Engineer: A valine on one of the target's loops is surrounded by binder side chains, mostly aromatic. The target is a YdhG-like domain-containing protein from Actinomycetes.

Its sequence is: MAENKTQPTSVDPREFIASVEHPTRRADGEVLLEFMEEVTGKPPVMWGPTIVGFDEYFYRYDSGHEGTAPMVGFSPRKARLSLYGIKEAPESAELLAKLGKHKTAVACVYVNKLADIDLEVLKELVRVGHRHYAEVLDQSAER

The starting minibinder is: DDDLDFTESEEKIIDLSEQLFYAVKGAGPESAKIIKSLVKKLLKVLKSTGISEELFKSQKSSIESFVNGEINFIYLMNQLRQ

The two are predicted to dock like this:
């Protein structure tokens, strides 16, 4: 069974977000820090250099690979924001259609800036996504 | 809209990485050939973007780590995109 190197770090997420050079990404990161902690009830934790995650789940794939990852989170990037954990719940597709300007990928949703989207829709996406990870996708009970 | 437009290279990187994710996640005895092919294609696209040799080596190492189960997919994508 392969050891997974992706683990939470001890870097302070508030210090990371304050260091983001792009002023729009920095301001949006500050909003997302408070917003996702409020919605999930979980503190922000750094995963790698730029991913801010909230709560943690265990996965084990059919291949035998296993590891942990944040249930929901975000990463401020140069040109856009990556949002994690907001497309996996049964409710997510309908909510995403109401979100505003975004692009979906397998493991994330890309948004240029929070001003482009409806934050009340995003709150619901985070709420249902977090619940779905905690209740359905987390395999911690099967370890 | 122009602020969410991805370049052709960015789209290829995302597409190939997603194919690689599914191949690795469901990997069985027959998957090795498919994985090798996807890694080769992904490395070719990454090299074509004109990145430094140092960044390319780092990205190649991340792909290998992902294939070996050492990092998760969101971490991989974070390493392949700036």

How are variants judged?

Analyst: Every structure and outcome here comes from computational prediction, with nothing measured. Each round is compared with the parent, the best design so far.

Engineer: Round 1 makes two binder changes, p.Asp3Ser and p.Asn78Ser. Asp3, in the opening loop, forms a salt bridge with target Lys101. Asn78, in helix 4, hydrogen-bonds to target Thr50 and Ser75. What happens?

Analyst: Predicted affinity is about the same, so the parent stays. Those bonds disappear, although Ser78 still meets target Ile51 and Arg77. The lost polar contacts seem dispensable.

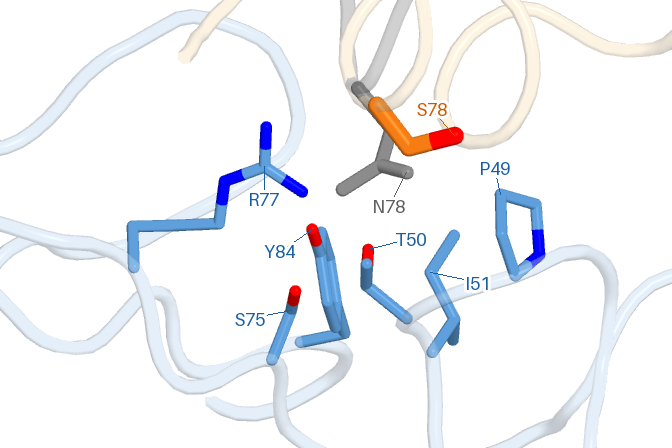
The p.Asn78Ser change near target Thr50, Ile51 and Ser75, with the old side chain gray, the new orange and target residues blue. Only one of the repeated predictions is pictured each time, with dashes for its possible hydrogen bonds; the text goes by what most predictions agree on, which may be fewer bonds.

Engineer: Round 2 pairs p.Leu4Ile with p.Ile14Trp. Leu4 nestles among target Lys101, His102, Tyr110, Val111 and Asn112, while Ile14, in helix 1, grazes that tyrosine.

Analyst: It scores far below the parent, with no reliable binding arrangement. Isoleucine's earlier branching may fit poorly, or tryptophan may be too bulky.

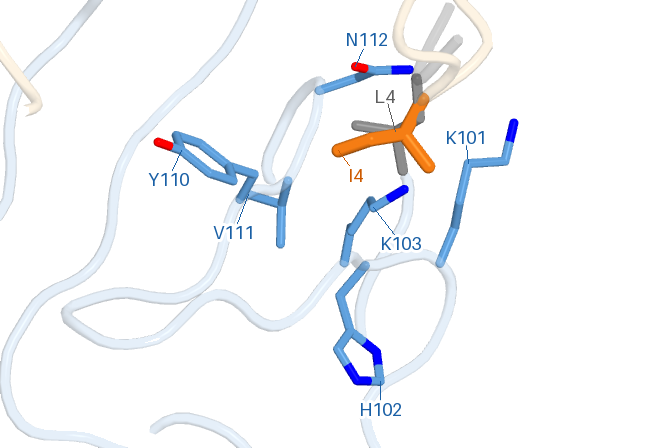
The p.Leu4Ile change among target His102, Tyr110 and Val111.

Engineer: Round 3 tries p.Gly69Ser and p.Arg81Gln, both in loops. Gly69's backbone bonds to target Asn4. Arg81's bonds to target Arg77, and its charge sits near target Arg80.

Analyst: Predicted affinity is much lower, and the binder's placement becomes uncertain. Removing repulsion ought to be favorable, so the loop may need glycine's flexibility, but neither change is isolated.

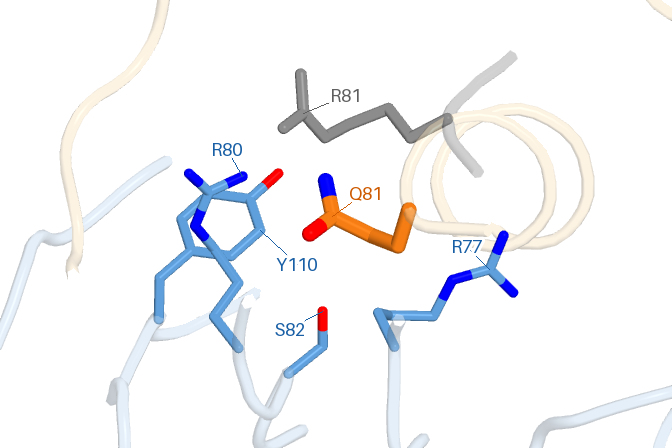
The p.Arg81Gln change, overlaid on the parent's pose, near target Arg77 and Arg80.

Engineer: What about p.Glu18Phe and p.Gln79Met in round 4? Glu18, in helix 1, rests against that valine, target Val106, and hydrogen-bonds to its backbone. Gln79, in helix 4, brushes target Pro49.

Analyst: The pair is expected to hurt badly. No dependable complex emerges, though phenylalanine's inability to make that hydrogen bond, or its bulk, could contribute.

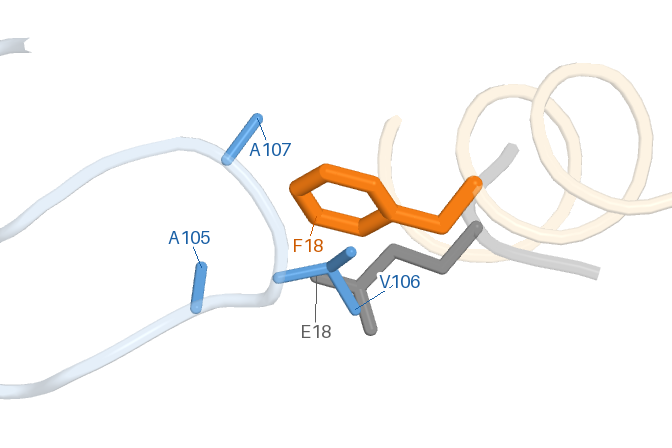
The p.Glu18Phe change beside target Val106.

Engineer: Round 5 has p.Asp3His and p.Glu70Trp. Asp3 pairs with target Lys101. Glu70, in the loop before helix 4, holds target Lys5 through packing, a salt bridge and a bond between backbones.

Analyst: This falls far below the parent, leaving no trustworthy contacts to read. Position 3 has already tolerated losing its charge, which casts suspicion on Trp70.

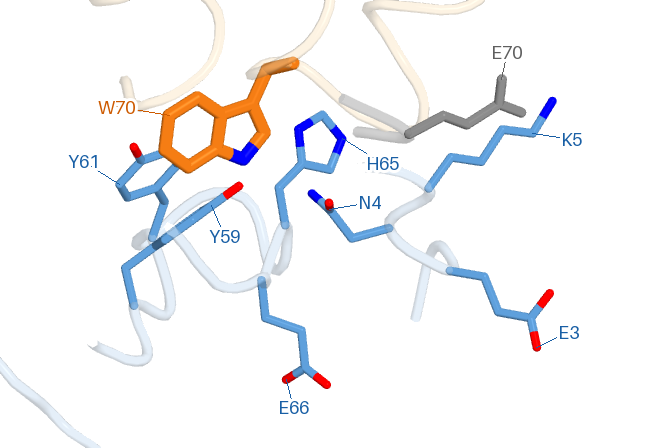
The p.Glu70Trp change, overlaid on the parent's pose, near target Lys5 and Tyr59.

Engineer: Round 6 combines p.Asp3Asn and p.Gln79Phe, again altering the bridge to target Lys101 and the light touch on target Pro49.

Analyst: It scores level with the parent. Asn3 only grazes target Asn112, and Phe79 finds no lasting partner, so both positions look peripheral.

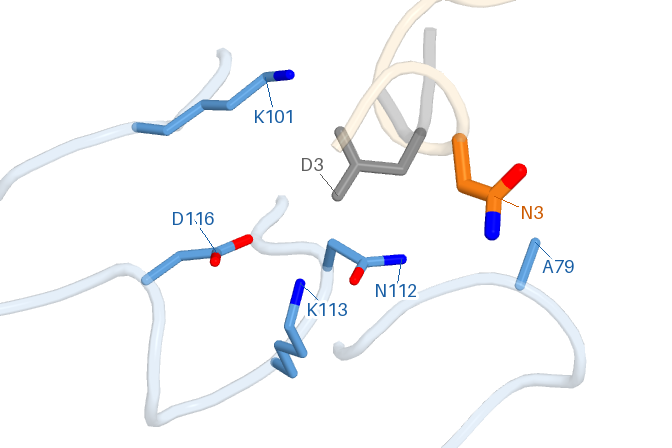
The p.Asp3Asn change near target Lys101 and Asn112.

Engineer: Round 7 brings p.Ile14Met and p.Gln82Thr. Ile14 skims target Tyr110, and the terminal Gln82 bonds through its backbone to target Arg77.

Analyst: Predicted affinity hardly moves. Met14 lightly touches target Ala105 and Tyr110, while Thr82 has no stable contact. The terminal bond probably contributes little.

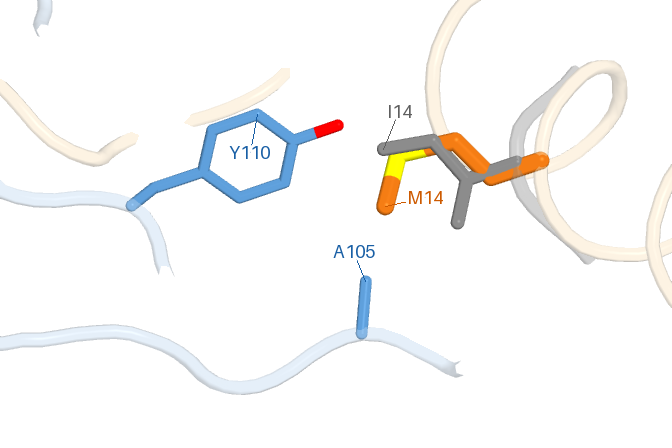
The p.Ile14Met change near target Ala105 and Tyr110.

Engineer: In round 8 come p.Glu70Ile and p.Ile74Val. Glu70 holds target Lys5, and Ile74, in helix 4, sits against target Ile51, Pro70 and Tyr84.

Analyst: The variant scores far below the parent and cannot be placed with confidence. Losing the charge, shrinking a hydrophobic contact, or both could be responsible.

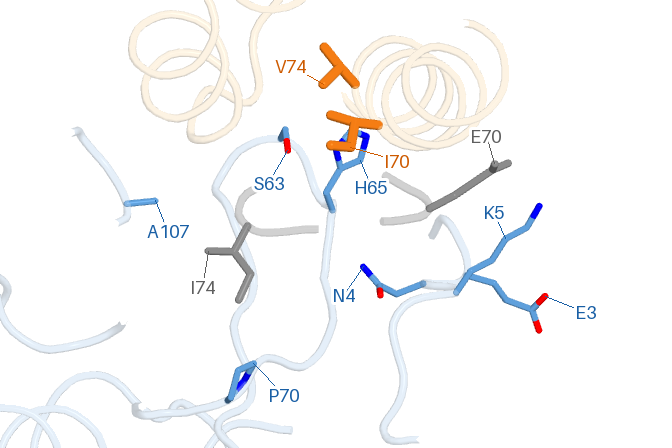
The p.Glu70Ile and p.Ile74Val changes, overlaid on the parent's pose, near target Lys5 and Pro70.

Engineer: Round 9 joins p.Asp3Ser to p.Glu18Asp. The old residues engage target Lys101 and Val106, respectively.

Analyst: Predicted affinity is higher, and this becomes the parent. Ser3 makes no steady contact, Asp18 keeps both the packing and the hydrogen bond at Val106, and binder Leu4 gains target Lys103. Since Ser3 also appears in the neutral round 1, the shorter acid may be the better fit, though it is never tested alone.

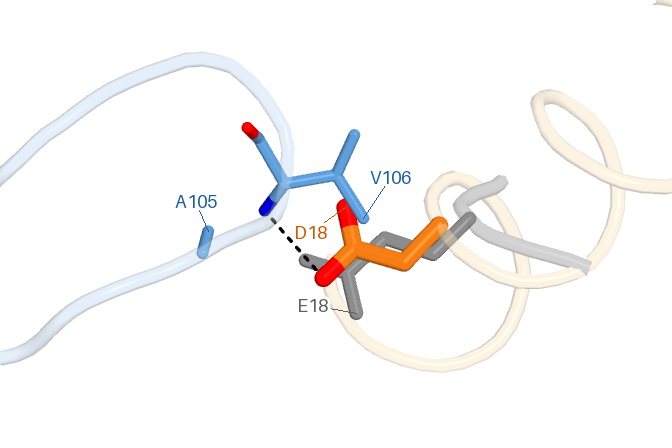
The p.Glu18Asp change beside target Ala105 and Val106.

Engineer: Round 10 tests p.Asp1Asn and p.Asn68Tyr. Asp1 has no regular partner, and Asn68, in helix 3, just reaches target His65.

Analyst: It ties with the parent. Asn1 stays free and Tyr68 remains marginal, as suits positions at the rim. Binder Ala27 picks up target Asp62 without evident benefit.

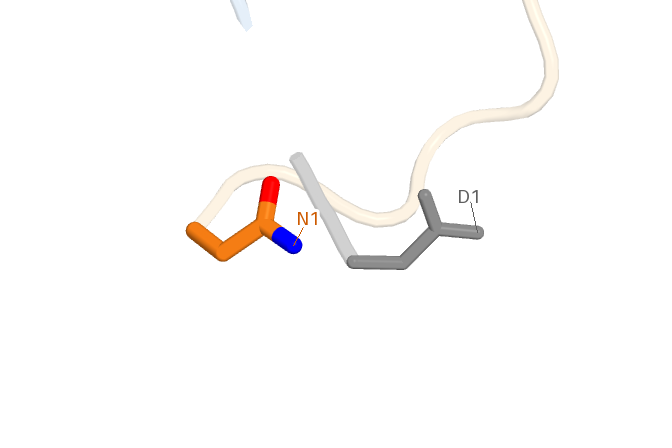
The p.Asp1Asn change, with the old binder overlaid on the new pose and no target residue close enough to draw.

Engineer: Round 11 uses p.Asp18Met and p.Arg81Ile. Asp18 bonds to target Val106. Arg81 bonds to target Arg77, lies near target Arg80 and now leans on target Tyr110.

Analyst: Predicted affinity is essentially unchanged. Met18 keeps the packing without the hydrogen bond, and Ile81 keeps only its backbone bond. Binder Asp5 and Glu10 lose their links to Arg80. Relief from repulsion may offset these losses.

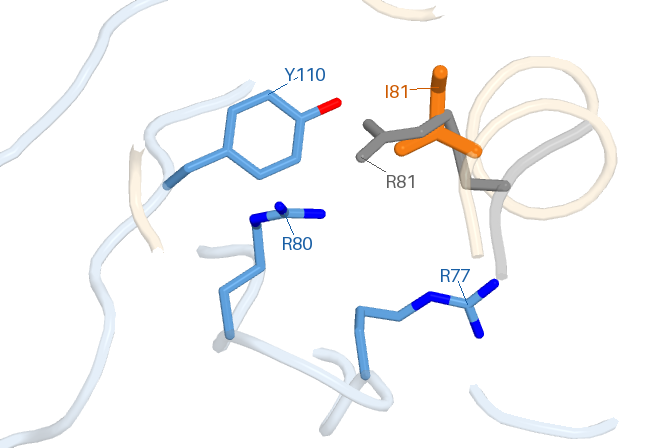
The p.Arg81Ile change near target Arg77, Arg80 and Tyr110.

Engineer: Round 12 pairs p.Gly26Ser with p.Arg81Val. Gly26, in helix 1, has no lasting contact, and Arg81 sits by those same target arginines.

Analyst: Together they are expected to help, and both carry forward. Ser26 brushes target Ser63, and Val81 retains the backbone bond to target Arg77. Removing a positive charge near target Arg80 while keeping binder Asp18 is a plausible reason, although Ser26 may contribute.

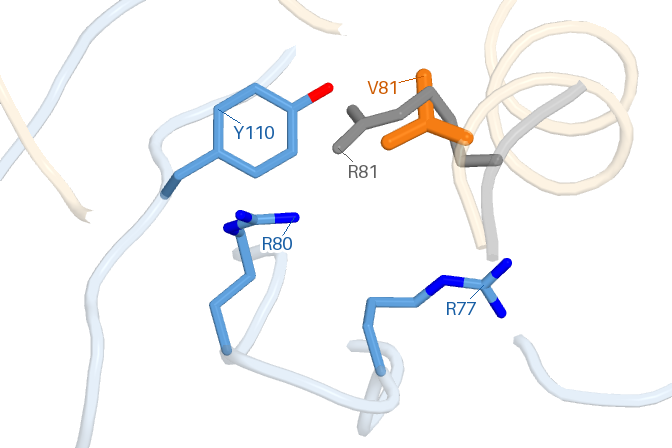
The p.Arg81Val change near target Arg77, Arg80 and Tyr110.

Engineer: Round 13 tries p.Asp1Glu and p.Ile74Val. Asp1 now grazes target Lys101, while Ile74 meets target Ile51, Pro70 and Tyr84.

Analyst: It scores alongside the parent. Glu1 is free, Val74 keeps only Tyr84, and binder Met77 gains target Ala107. Valine's acceptability here points toward Ile70 as the trouble in round 8, though the parent differs.

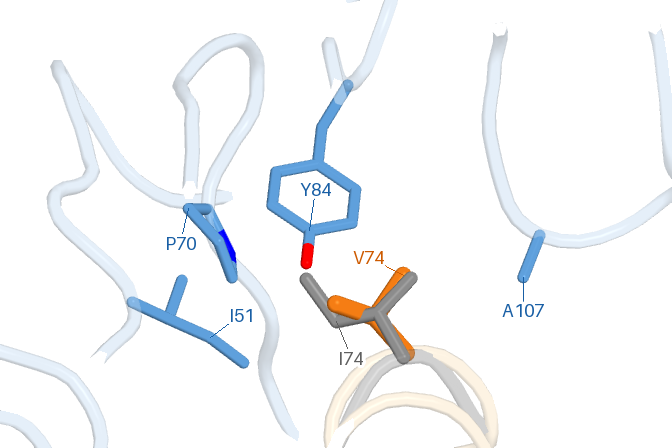
The p.Ile74Val change among target Ile51, Pro70 and Tyr84.

Engineer: Round 14 has p.Glu10Ile and p.Glu70Ile. Glu10, in helix 1, forms a salt bridge with target Arg80. In this parent, Glu70 shows only its backbone bond to target Lys5.

Analyst: Predicted affinity is far lower, with no well-defined complex. Removing acids near basic target residues may be costly, but their shares cannot be separated.

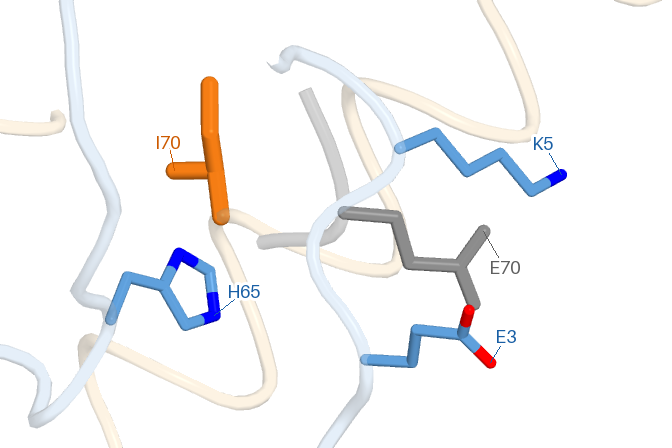
The p.Glu70Ile change, overlaid on the parent's pose, near target Glu3, Lys5 and His65.

Engineer: And round 15, with p.Glu70His and p.Asn72Tyr? Glu70 bonds to target Lys5. Asn72, in the same loop, touches target Thr6, Tyr59 and Ala69 and hydrogen-bonds to Thr6 and the backbone of target Thr68.

Analyst: That scores below the parent. His70 lets go of Lys5. Tyr72 adds packing against target Trp47 and Pro70 but loses the hydrogen bonds. Extra surface apparently cannot replace this loop's polar links.

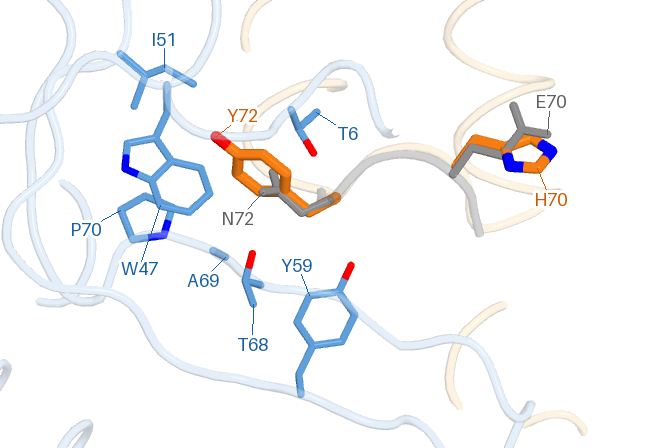
The p.Asn72Tyr and p.Glu70His changes, with target Thr6, Trp47 and Tyr59.

Engineer: Round 16 combines p.Asp18Tyr and p.Val81Glu. The old residues hydrogen-bond to target Val106 and Arg77, respectively.

Analyst: The combination is expected to hurt. Glu81 keeps its backbone bond and adds packing and a hydrogen bond with target Tyr110. However, Tyr18 touches Val106 without bonding, and binder Phe73 loses that valine. The disturbance there probably outweighs any gain.

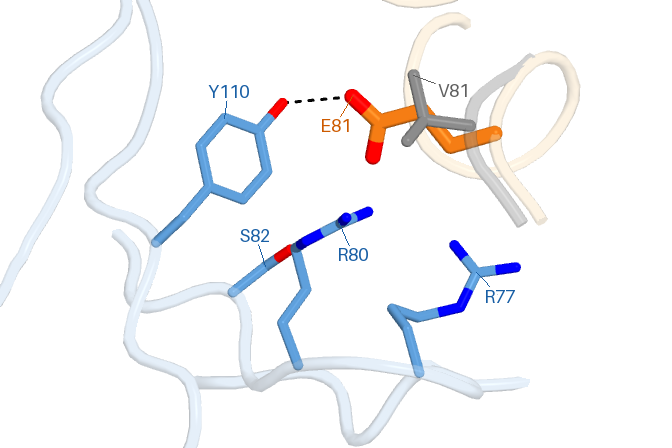
The p.Val81Glu change near target Arg80 and Tyr110.

Engineer: Round 17 brings p.Asn72Ile and p.Gln79Met. Asn72 bonds to target Thr6 and Thr68, and Gln79 skims target Pro49.

Analyst: Predicted affinity is similar. Ile72 loses the Thr68 bond but preserves the packing and the backbone bond to Thr6, while Met79 sits free. So asparagine seems optional at 72, and Phe18 looks the likelier cause in round 4.

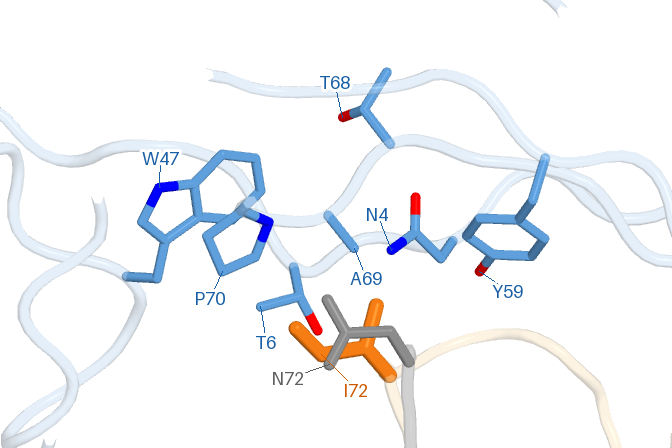
The p.Asn72Ile change among target Thr6, Tyr59 and Ala69.

Engineer: Round 18 tests p.Asp18Leu and p.Ile71Asn. Asp18 bonds to target Val106, and the loop residue Ile71 lightly touches target Asn4, Thr6 and Tyr59.

Analyst: Here predicted affinity is lower. Leu18 packs without the hydrogen bond, Asn71 stays marginal, and binder Phe6 and Glu10 lose target Arg80. The missing bond may matter, but Met18 lacks it in a neutral round, so Asn71 could share the blame.

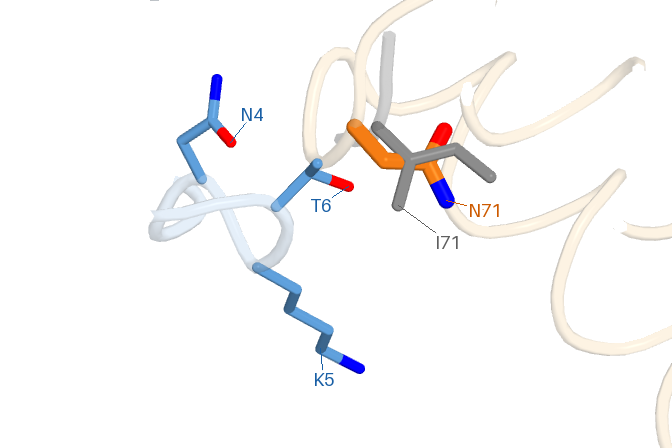
The p.Ile71Asn change near target Asn4, Lys5 and Thr6.

Engineer: Which design comes out best?

Analyst: The one from round 12, carrying p.Asp3Ser, p.Glu18Asp, p.Gly26Ser and p.Arg81Val. It scores far above the start, with a confidently predicted interface.

Its sequence is: DDSLDFTESEEKIIDLSDQLFYAVKSAGPESAKIIKSLVKKLLKVLKSTGISEELFKSQKSSIESFVNGEINFIYLMNQLVQ

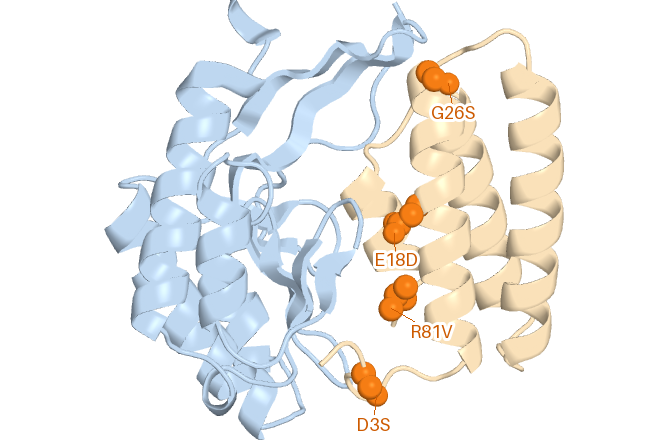
The whole final complex, with the target pale blue, the binder pale orange and side chains that differ from the start as orange spheres.

Engineer: What does this target want from a binder?

Analyst: The predictions favor hydrophobic anchors flanked by hydrogen bonds involving the backbone. Binder Leu4 and Phe6 cover the region around target Tyr110. Binder Phe21, Tyr22 and Phe73 surround target Val106, and binder Ile74 and Tyr75 meet target Tyr84 and Pro49, respectively. The aromatics are never varied, so their role rests on modelled contacts alone.

Around those anchors, the favored binder has aspartate at 18 to reach the backbone of target Val106, an uncharged residue such as valine at 81, and perhaps serine at 26. It keeps Glu10 opposite target Arg80, and Gly69 and Glu70 beside the target's N-terminal stretch. Positions 1, 3 and 79 look permissive, 72 accepts isoleucine, and 74 accepts valine.

The predictions argue against replacing Glu70 or putting an aromatic at 18, and for caution with isoleucine at 4 or tryptophan at 14. Because every change comes paired with another, each of these preferences remains an inference.